Arginine and lysine are awkward residues for a binder to cover, because their charged tips need polar partners while their long stems offer nonpolar surface. The site considered here mixes them with acidic groups and a tryptophan, across helices and a connecting loop. It belongs to a DUF6415 family natural product biosynthesis protein from Streptomyces lydicus, and the sequence used may represent one domain. All structures and outcomes below are computed predictions that no experiment has tested.

Target sequence: MDDKMARRGSYNADRMHAIVKAGENLIATTPFPPPRELEQYIRLLDRCLHILCSSAEERWGTLRKHSPEQLAFRRAIDYSRSAQAAGPGTGFVSATAYARGLWWAMKTLVDLAQ

Starting antibody Fv: VH: EVKLLESGPGLVQPSQTLSLTCTVSGFSLTSYWVSWVRQPPGKGLEWIAAINTGGSTDYNSALKSRLSINRDTSKSQVFLKMNSLQTEDTAIYFCTRDSISNPFDYWGPGTMVTVSS VL: DIQMTQSPPSLSASLGDKVTITCQASQDVTKYVAWYQQKPGKAPRQLIRYASNLELGTPSRFSGSGSGRDFSFSISNVASEDIASYYCLQYDHVDTFGAGTKLEIK

Heavy and light chain residues carry the prefixes H: and L:, and unprefixed residues are the target's. Numbering runs sequentially along each chain and follows no antibody scheme. In the starting model, the heavy chain's CDR-H1 and CDR-H2 face the stretch from Gly61 to His66, CDR-H3 reaches Glu57, Lys65 and Arg74, and the light chain meets His66, Arg74, Arg75 and Asp78. A script chooses the substitutions, and each variant is built on and compared with the incumbent, the best design up to that point.

The first variant changes H:serine 56 to phenylalanine, L:tyrosine 32 to glutamate and L:tyrosine 91 to asparagine, and is far inferior by the score. In the starting design, H:Ser56 only grazes Thr62, L:Tyr91 makes a backbone hydrogen bond to Arg74, and L:Tyr32 lies against Arg74, Arg75 and Asp78 while hydrogen bonding to that aspartate. A glutamate at L:32 would give up the ring and put like charge beside Asp78. The variant has no reliable placement, however, so this is only one possible cause.

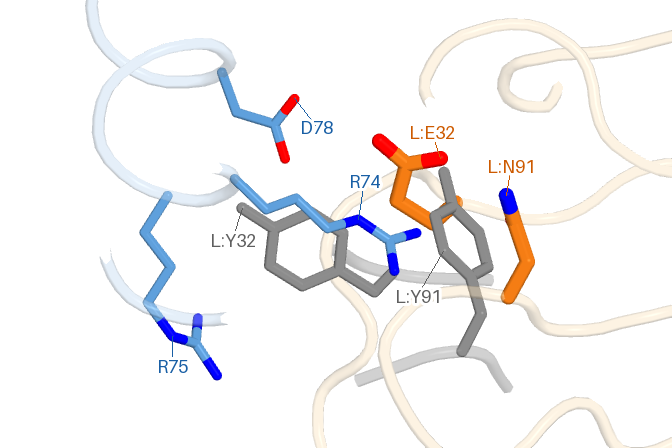
L:tyrosine 32 to glutamate and L:tyrosine 91 to asparagine near Arg74, Arg75 and Asp78, with old side chains in gray, new ones in orange and target residues in blue. These views use one predicted model apiece and draw its polar contacts as dashes; only those that persist from model to model count as bonds in the text.

Changing H:tryptophan 33 to leucine, H:isoleucine 100 to valine and L:histidine 93 to glycine gives a design that is far superior by the score and becomes the incumbent. In CDR-H1, the leucine gives up the tryptophan's hydrogen bond to the Gly61 backbone and its contact with Gln70, but keeps Gly61 and Lys65 and reaches Trp60. In CDR-H3, the valine likewise trades Gln70 for Trp60, retaining Glu57 and Arg74. L:Gly93 lacks the histidine's backbone hydrogen bond to His66, although L:Val94 now rests on that residue. H:Asn52 and H:Thr53 also close onto Gly61. Smaller side chains may let the surfaces settle together, but the credit belongs to the set.

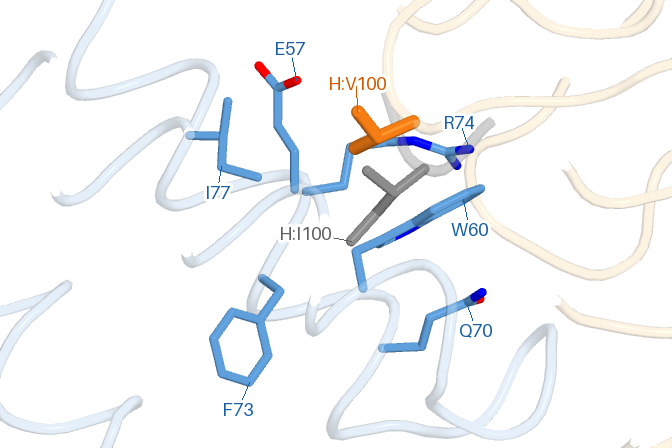
H:isoleucine 100 to valine, with Glu57, Trp60, Gln70, Arg74 and Ile77.

With H:glycine 54 to alanine and H:aspartate 98 to glutamate, the next variant is superior by the score, and both substitutions are carried forward. The glycine in CDR-H2 hardly meets Gly61, whereas the alanine packs against Thr62. The aspartate in CDR-H3 pairs only with Lys65. Glutamate, one methylene longer, forms salt bridges to both Lys65 and Arg74 and lies against Trp60, so its reach appears to suit the spacing of these charges. Framework residue H:Trp47 also gains contact with Lys65.

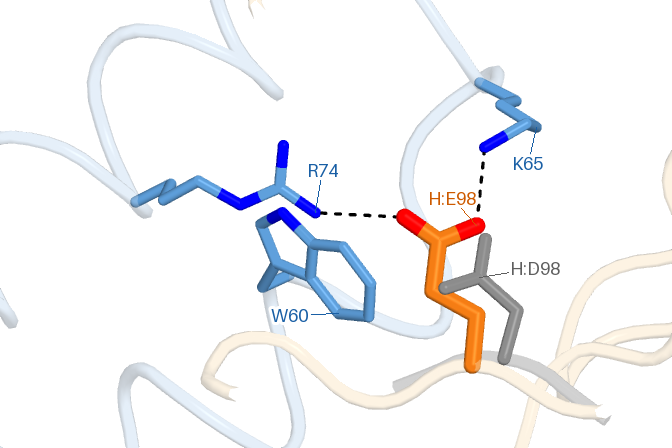
H:aspartate 98 to glutamate, with Trp60, Lys65 and Arg74.

The pairing of H:alanine 54 to glutamine with L:tyrosine 32 to asparagine is inferior by the score. Glutamine still contacts Thr62, but nearby H:Asn52 comes away from Gly61. The larger visible change is in CDR-L1, where asparagine merely brushes Arg74, Arg75 and Asp78 and makes no hydrogen bond to the aspartate. A short amide probably cannot replace a ring that both covers arginine side chains and holds a hydroxyl out to an acid.

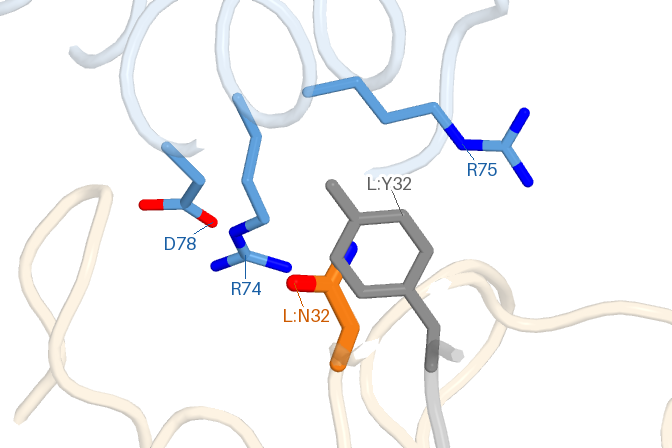
L:tyrosine 32 to asparagine, with Arg74, Arg75 and Asp78.

A variant carrying H:threonine 53 to serine and H:valine 100 to threonine also proves inferior by the score. Serine preserves the hydrogen bonds to the Gly61 backbone but, in this model, no longer packs there. H:Thr100 keeps Glu57, Trp60 and the backbone hydrogen bond to Arg74, while losing the packing that the incumbent's valine has against Arg74 and Ile77. Threonine has nearly the shape of valine, which suggests that a hydroxyl is a poor substitute for a methyl here.

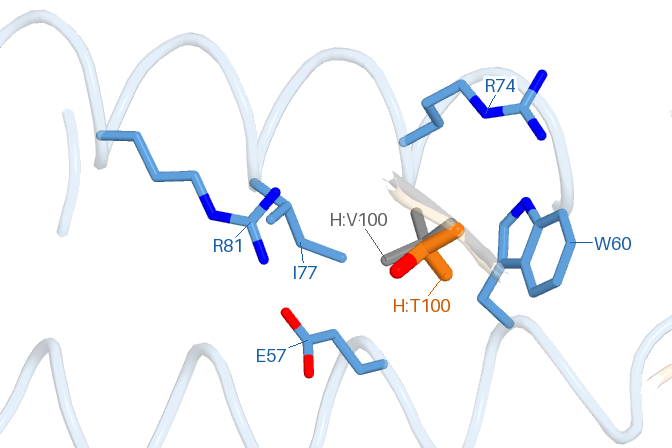
H:valine 100 to threonine, with Glu57, Trp60, Arg74, Ile77 and Arg81.

Together, H:leucine 33 to glutamate, H:valine 100 to alanine and L:glycine 93 to histidine are far inferior by the score. H:Glu33 stays on Trp60 and gains a salt bridge to Lys65 and a hydrogen bond to Gln70, but loses the leucine's packing on Gly61 and Lys65. H:Ala100 keeps its backbone bond to Arg74 yet packs only against Trp60. The restored histidine scarcely reaches His66, to which the glycine's backbone is hydrogen bonded in the current incumbent. The new polar contacts apparently fail to offset these losses.

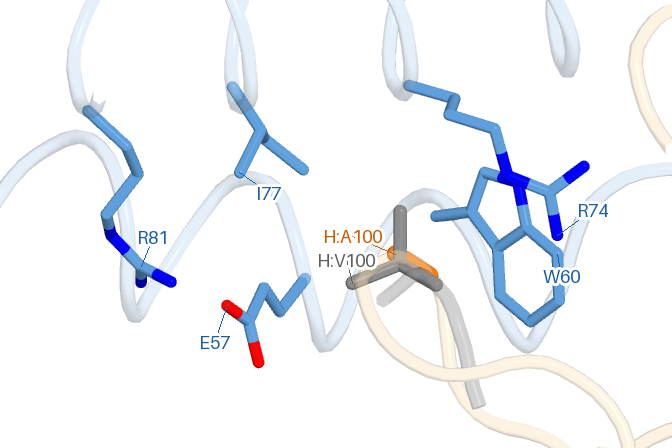
H:valine 100 to alanine, with Glu57, Trp60, Arg74, Ile77 and Arg81.

When H:leucine 33 to glutamate is combined with L:valine 94 to proline, the result is again far inferior by the score. Proline in CDR-L3 maintains the contact with His66, and glutamate makes the same exchange of packing for polar bonds as before. As the shared substitution, H:Glu33 is the likelier cause, though it is never tested alone. Lys65 already has H:Glu98 and L:Asp95 as partners, and another carboxylate may cost more to strip of water than it returns.

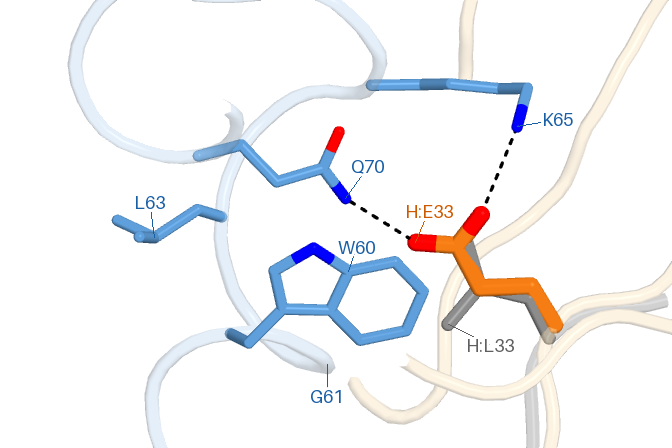
H:leucine 33 to glutamate, with Trp60, Gly61, Lys65 and Gln70.

Substituting H:threonine 53 to alanine and H:valine 100 to isoleucine leaves the design far inferior by the score. Alanine retains the backbone-to-backbone hydrogen bond and the packing at Gly61, but has no hydroxyl for the side-chain bond to that backbone. Isoleucine contacts the same residues as valine, so the contacts reveal no penalty for its extra carbon. The missing hydroxyl is the visible loss, although a tighter fit at H:100 could also contribute.

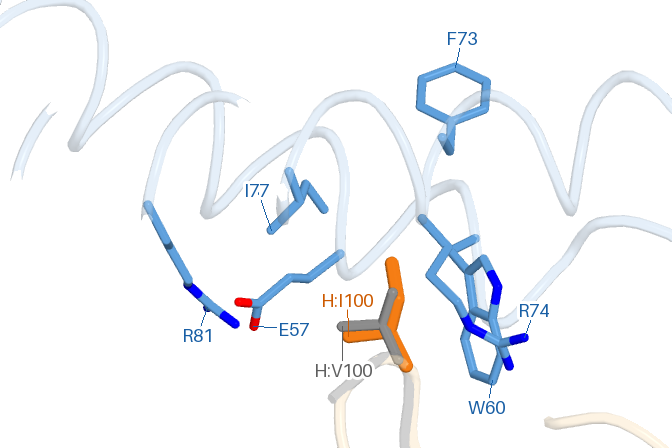
H:valine 100 to isoleucine, with Glu57, Trp60, Phe73, Arg74, Ile77 and Arg81.

The combination of H:serine 56 to glutamate and H:serine 101 to glutamine is about level with the incumbent by the score and is not retained. H:56 stays at the margin, with the glutamate skimming Thr62, Leu63 and Arg64 without forming a salt bridge. H:Gln101 loses the serine's hydrogen bond to Arg81 and sits loosely near Glu57, Asp78 and Arg81. Both positions seem to have room for these longer polar side chains.

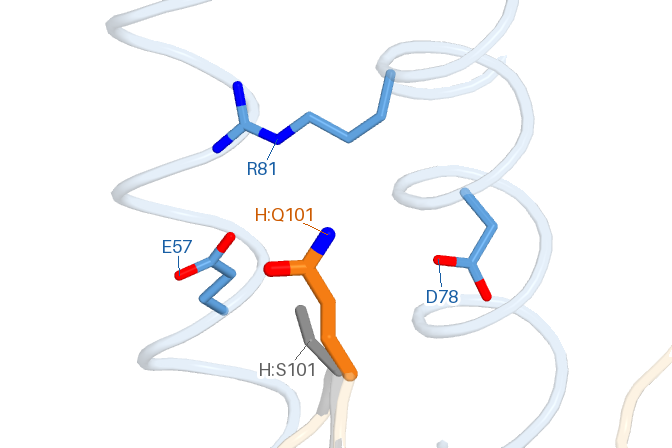
H:serine 101 to glutamine, with Glu57, Asp78 and Arg81.

Far inferior by the score is the variant with H:serine 101 to arginine and L:tyrosine 32 to aspartate. It cannot be placed on the target with confidence, so its contacts are unknown. In the incumbent's arrangement, arginine would bring positive charge toward Arg81, the serine's partner, and aspartate would replace the tyrosine's ring and hydrogen bond with negative charge near Asp78. Either mismatch could matter.

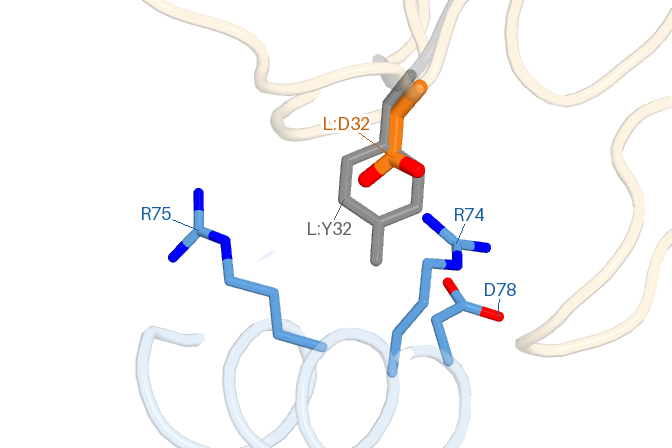
L:tyrosine 32 to aspartate, overlaid on the incumbent's pose, with Arg74, Arg75 and Asp78.

Introducing H:leucine 33 to proline with H:threonine 53 to serine makes a variant that is inferior by the score. Proline contacts Trp60 but not Gly61 or Lys65, while serine this time reproduces all of the threonine's interactions with Gly61. H:Asn52 loses a hydrogen bond to the Gly61 backbone and H:Glu98 its salt bridge to Arg74, though H:Ser101 gains a hydrogen bond to Asp78. This suggests that nonpolar character alone is insufficient at H:33 without leucine's reach.

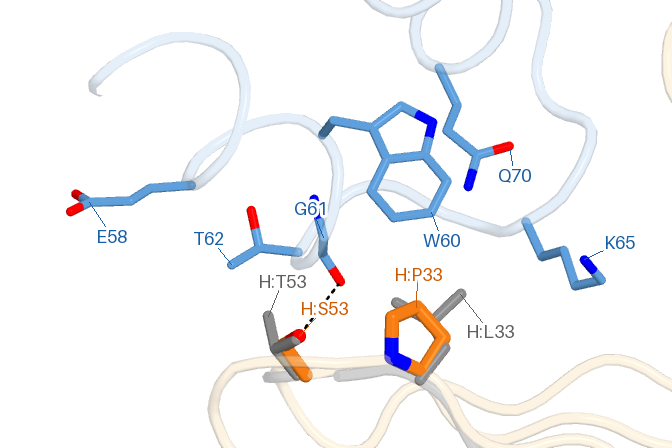
H:threonine 53 to serine and H:leucine 33 to proline, with Trp60, Gly61, Thr62, Lys65 and Gln70.

By the score, H:serine 99 to glycine plus L:tyrosine 50 to alanine is roughly equivalent to the incumbent, which stays in place. The serine only skirts Trp60 and Arg74, and glycine remains marginal to Trp60. In CDR-L2, alanine abandons the tyrosine's packing on Asp78, while H:Ser101 picks up a hydrogen bond to that aspartate. Either the ring contributes little in this design or the new bond compensates.

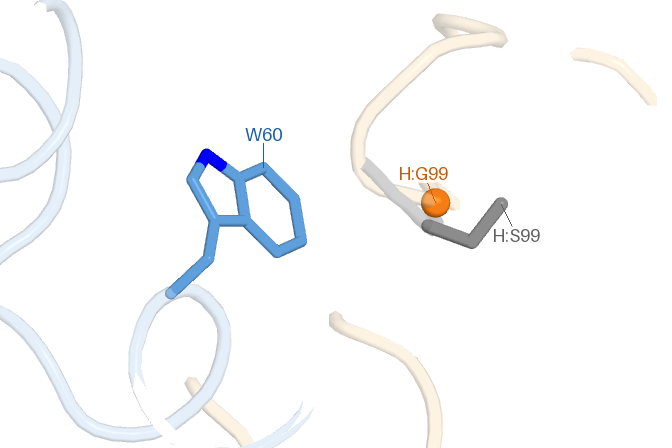
H:serine 99 to glycine, with Trp60.

In CDR-L1, L:threonine 30 to leucine and L:lysine 31 to phenylalanine yield a variant that is superior by the score and takes over as incumbent. Leucine packs against Arg75, which threonine hardly reaches, plausibly using the arginine's hydrocarbon stem. The lysine has no persistent target contact and phenylalanine only brushes Asp78, though removing a positive charge near an arginine-rich helix may help. L:Tyr50 gains a hydrogen bond to Asp78, and H:Asn52 loses one to the Gly61 backbone. The two substitutions' shares cannot be separated.

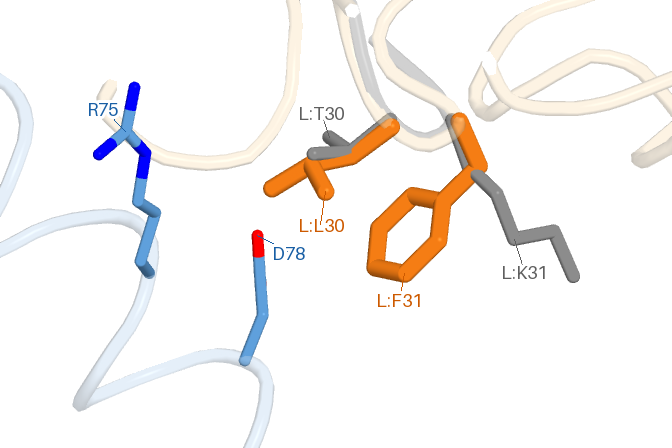
L:threonine 30 to leucine and L:lysine 31 to phenylalanine, with Arg75 and Asp78.

Changing H:glutamate 98 to asparagine and L:aspartate 92 to tryptophan is far inferior by the score. No dependable complex emerges. The glutamate bridges Lys65 and Arg74 in the incumbent, and the aspartate pairs with Arg75, so the variant removes charge partners from both chains at once. That loss is a reasonable explanation, although the bulk of tryptophan may add to it.

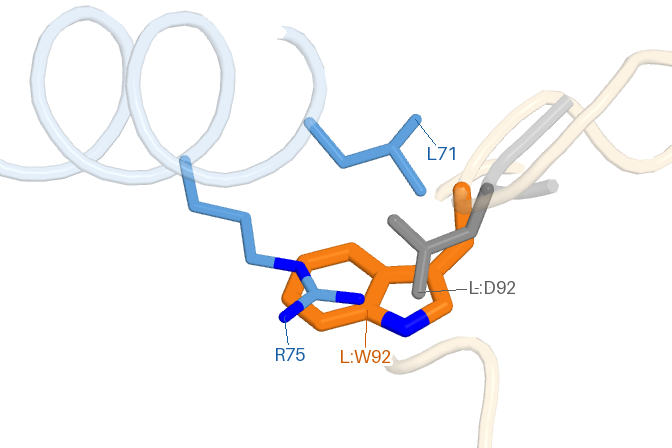
L:aspartate 92 to tryptophan, overlaid on the incumbent's pose, with Leu71 and Arg75.

Reverting H:alanine 54 to glycine alongside L:tyrosine 91 to serine is inferior by the score. Glycine gives up the packing on Thr62. Serine keeps the backbone hydrogen bond to Arg74 and adds one from its side chain, but lacks the tyrosine's packing on that arginine. Elsewhere, H:Leu33 leaves Gly61 and H:Glu98 loses its salt bridge to Arg74, while L:Asp95 gains a backbone bond to His66. The ring may help hold Arg74 where the glutamate can reach it.

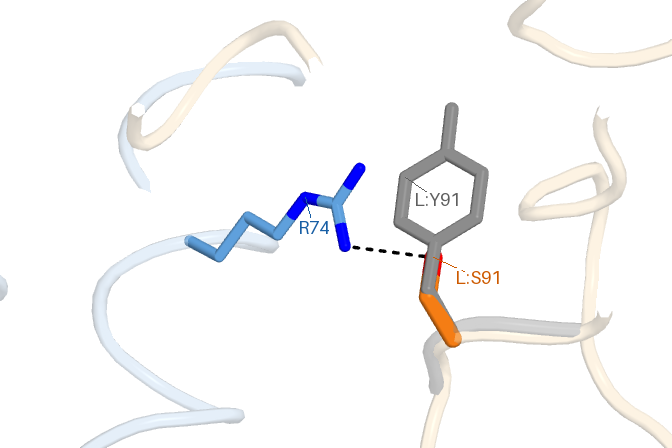
L:tyrosine 91 to serine, with Arg74.

With H:leucine 33 to glutamine and L:aspartate 95 to threonine, the design comes out inferior by the score. Glutamine packs on Trp60 and Lys65 and hydrogen bonds to Lys65 and Gln70, but misses Gly61. Threonine forfeits the aspartate's salt bridge to Lys65 and hydrogen bond to His66. H:Trp47 also slips off Lys65, although H:Asn52 regains its bond to Gly61. Neutral hydrogen bonds seem not to make up for the lost charge pair and packing.

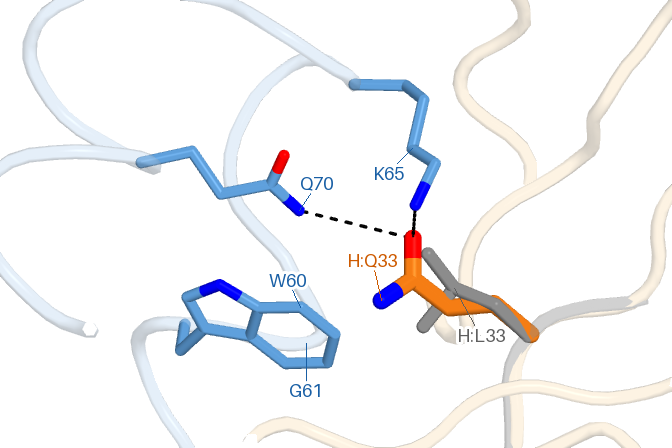
H:leucine 33 to glutamine, with Trp60, Gly61, Lys65 and Gln70.

The variant with H:aspartate 58 to leucine and H:serine 101 to leucine is far inferior by the score. In the incumbent, the aspartate hydrogen bonds to His66 and the serine is only loosely near Arg81. The variant adopts a different pose, with H:Leu58 grazing Met1 and Lys4 and H:Leu101 against Glu39 and Ile42. Replacing polar groups with hydrocarbon may remove what selects the original site, and the new contacts say little about local fit there.

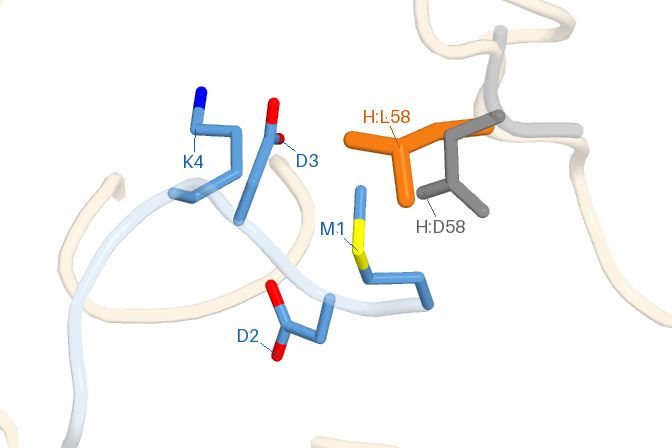
H:aspartate 58 to leucine, with the old binder overlaid on the new pose, near Met1, Asp2, Asp3 and Lys4.

Combining H:alanine 50 to glutamate, H:asparagine 52 to phenylalanine and L:aspartate 95 to tyrosine is far inferior by the score. The prediction settles on no trustworthy pose. In the incumbent, H:Ala50 packs on Lys65, H:Asn52 hydrogen bonds to the backbone of Thr62 and Leu63, and L:Asp95 engages Lys65 and His66. All three replacements are larger, and phenylalanine cannot make the amide's bonds, so crowding and lost polar contacts around the loop are both plausible.

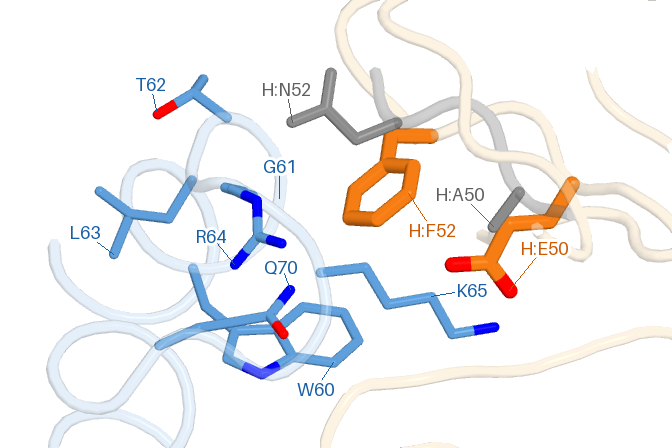
H:asparagine 52 to phenylalanine and H:alanine 50 to glutamate, with the stretch from Trp60 to Lys65 and Gln70.

The best design overall is the incumbent established by the paired CDR-L1 substitutions. It differs from the start by H:Leu33, H:Ala54, H:Glu98, H:Val100, L:Leu30, L:Phe31 and L:Gly93. It is far superior to the start by the score, and its interface is predicted with confidence.

Final Fv: VH: EVKLLESGPGLVQPSQTLSLTCTVSGFSLTSYLVSWVRQPPGKGLEWIAAINTAGSTDYNSALKSRLSINRDTSKSQVFLKMNSLQTEDTAIYFCTRESVSNPFDYWGPGTMVTVSS VL: DIQMTQSPPSLSASLGDKVTITCQASQDVLFYVAWYQQKPGKAPRQLIRYASNLELGTPSRFSGSGSGRDFSFSISNVASEDIASYYCLQYDGVDTFGAGTKLEIK

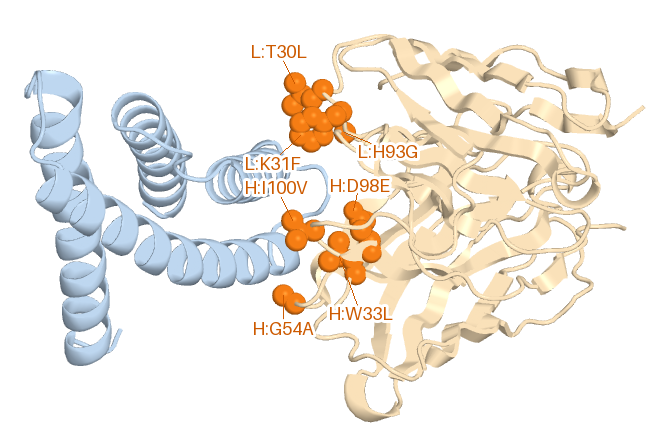
The whole final complex, with the target in pale blue, the binder in pale orange and side chains that differ from the start as orange spheres.

For this target, the predictions favor well-placed acids surrounded by closely fitting nonpolar groups. The acids are H:Glu98 between Lys65 and Arg74, L:Asp92 at Arg75, L:Asp95 at Lys65 and His66, and H:Asp58 at His66. Around Trp60, they favor leucine at H:33 and valine at H:100. The backbone from Gly61 to Leu63 is best served by an amide at H:52 and threonine's hydroxyl at H:53, with alanine at H:54 against Thr62. H:Trp47, H:Ala50 and L:Val94 supply packing around Lys65 and His66, while L:Tyr32, L:Tyr91 and L:Leu30 cover the Arg74, Arg75 and Asp78 patch.

H:56, H:99, H:101 and L:50 appear to tolerate some change. The predictions disfavor variants with polar residues or proline at H:33, short polar or acidic residues at L:32, a missing hydroxyl at H:53, loss of the paired acids, or added bulk at H:50 and H:52. Because the substitutions come in groups, these preferences are inferences, and the recurring one is that a new hydrogen bond or salt bridge seldom pays for packing given up to make it.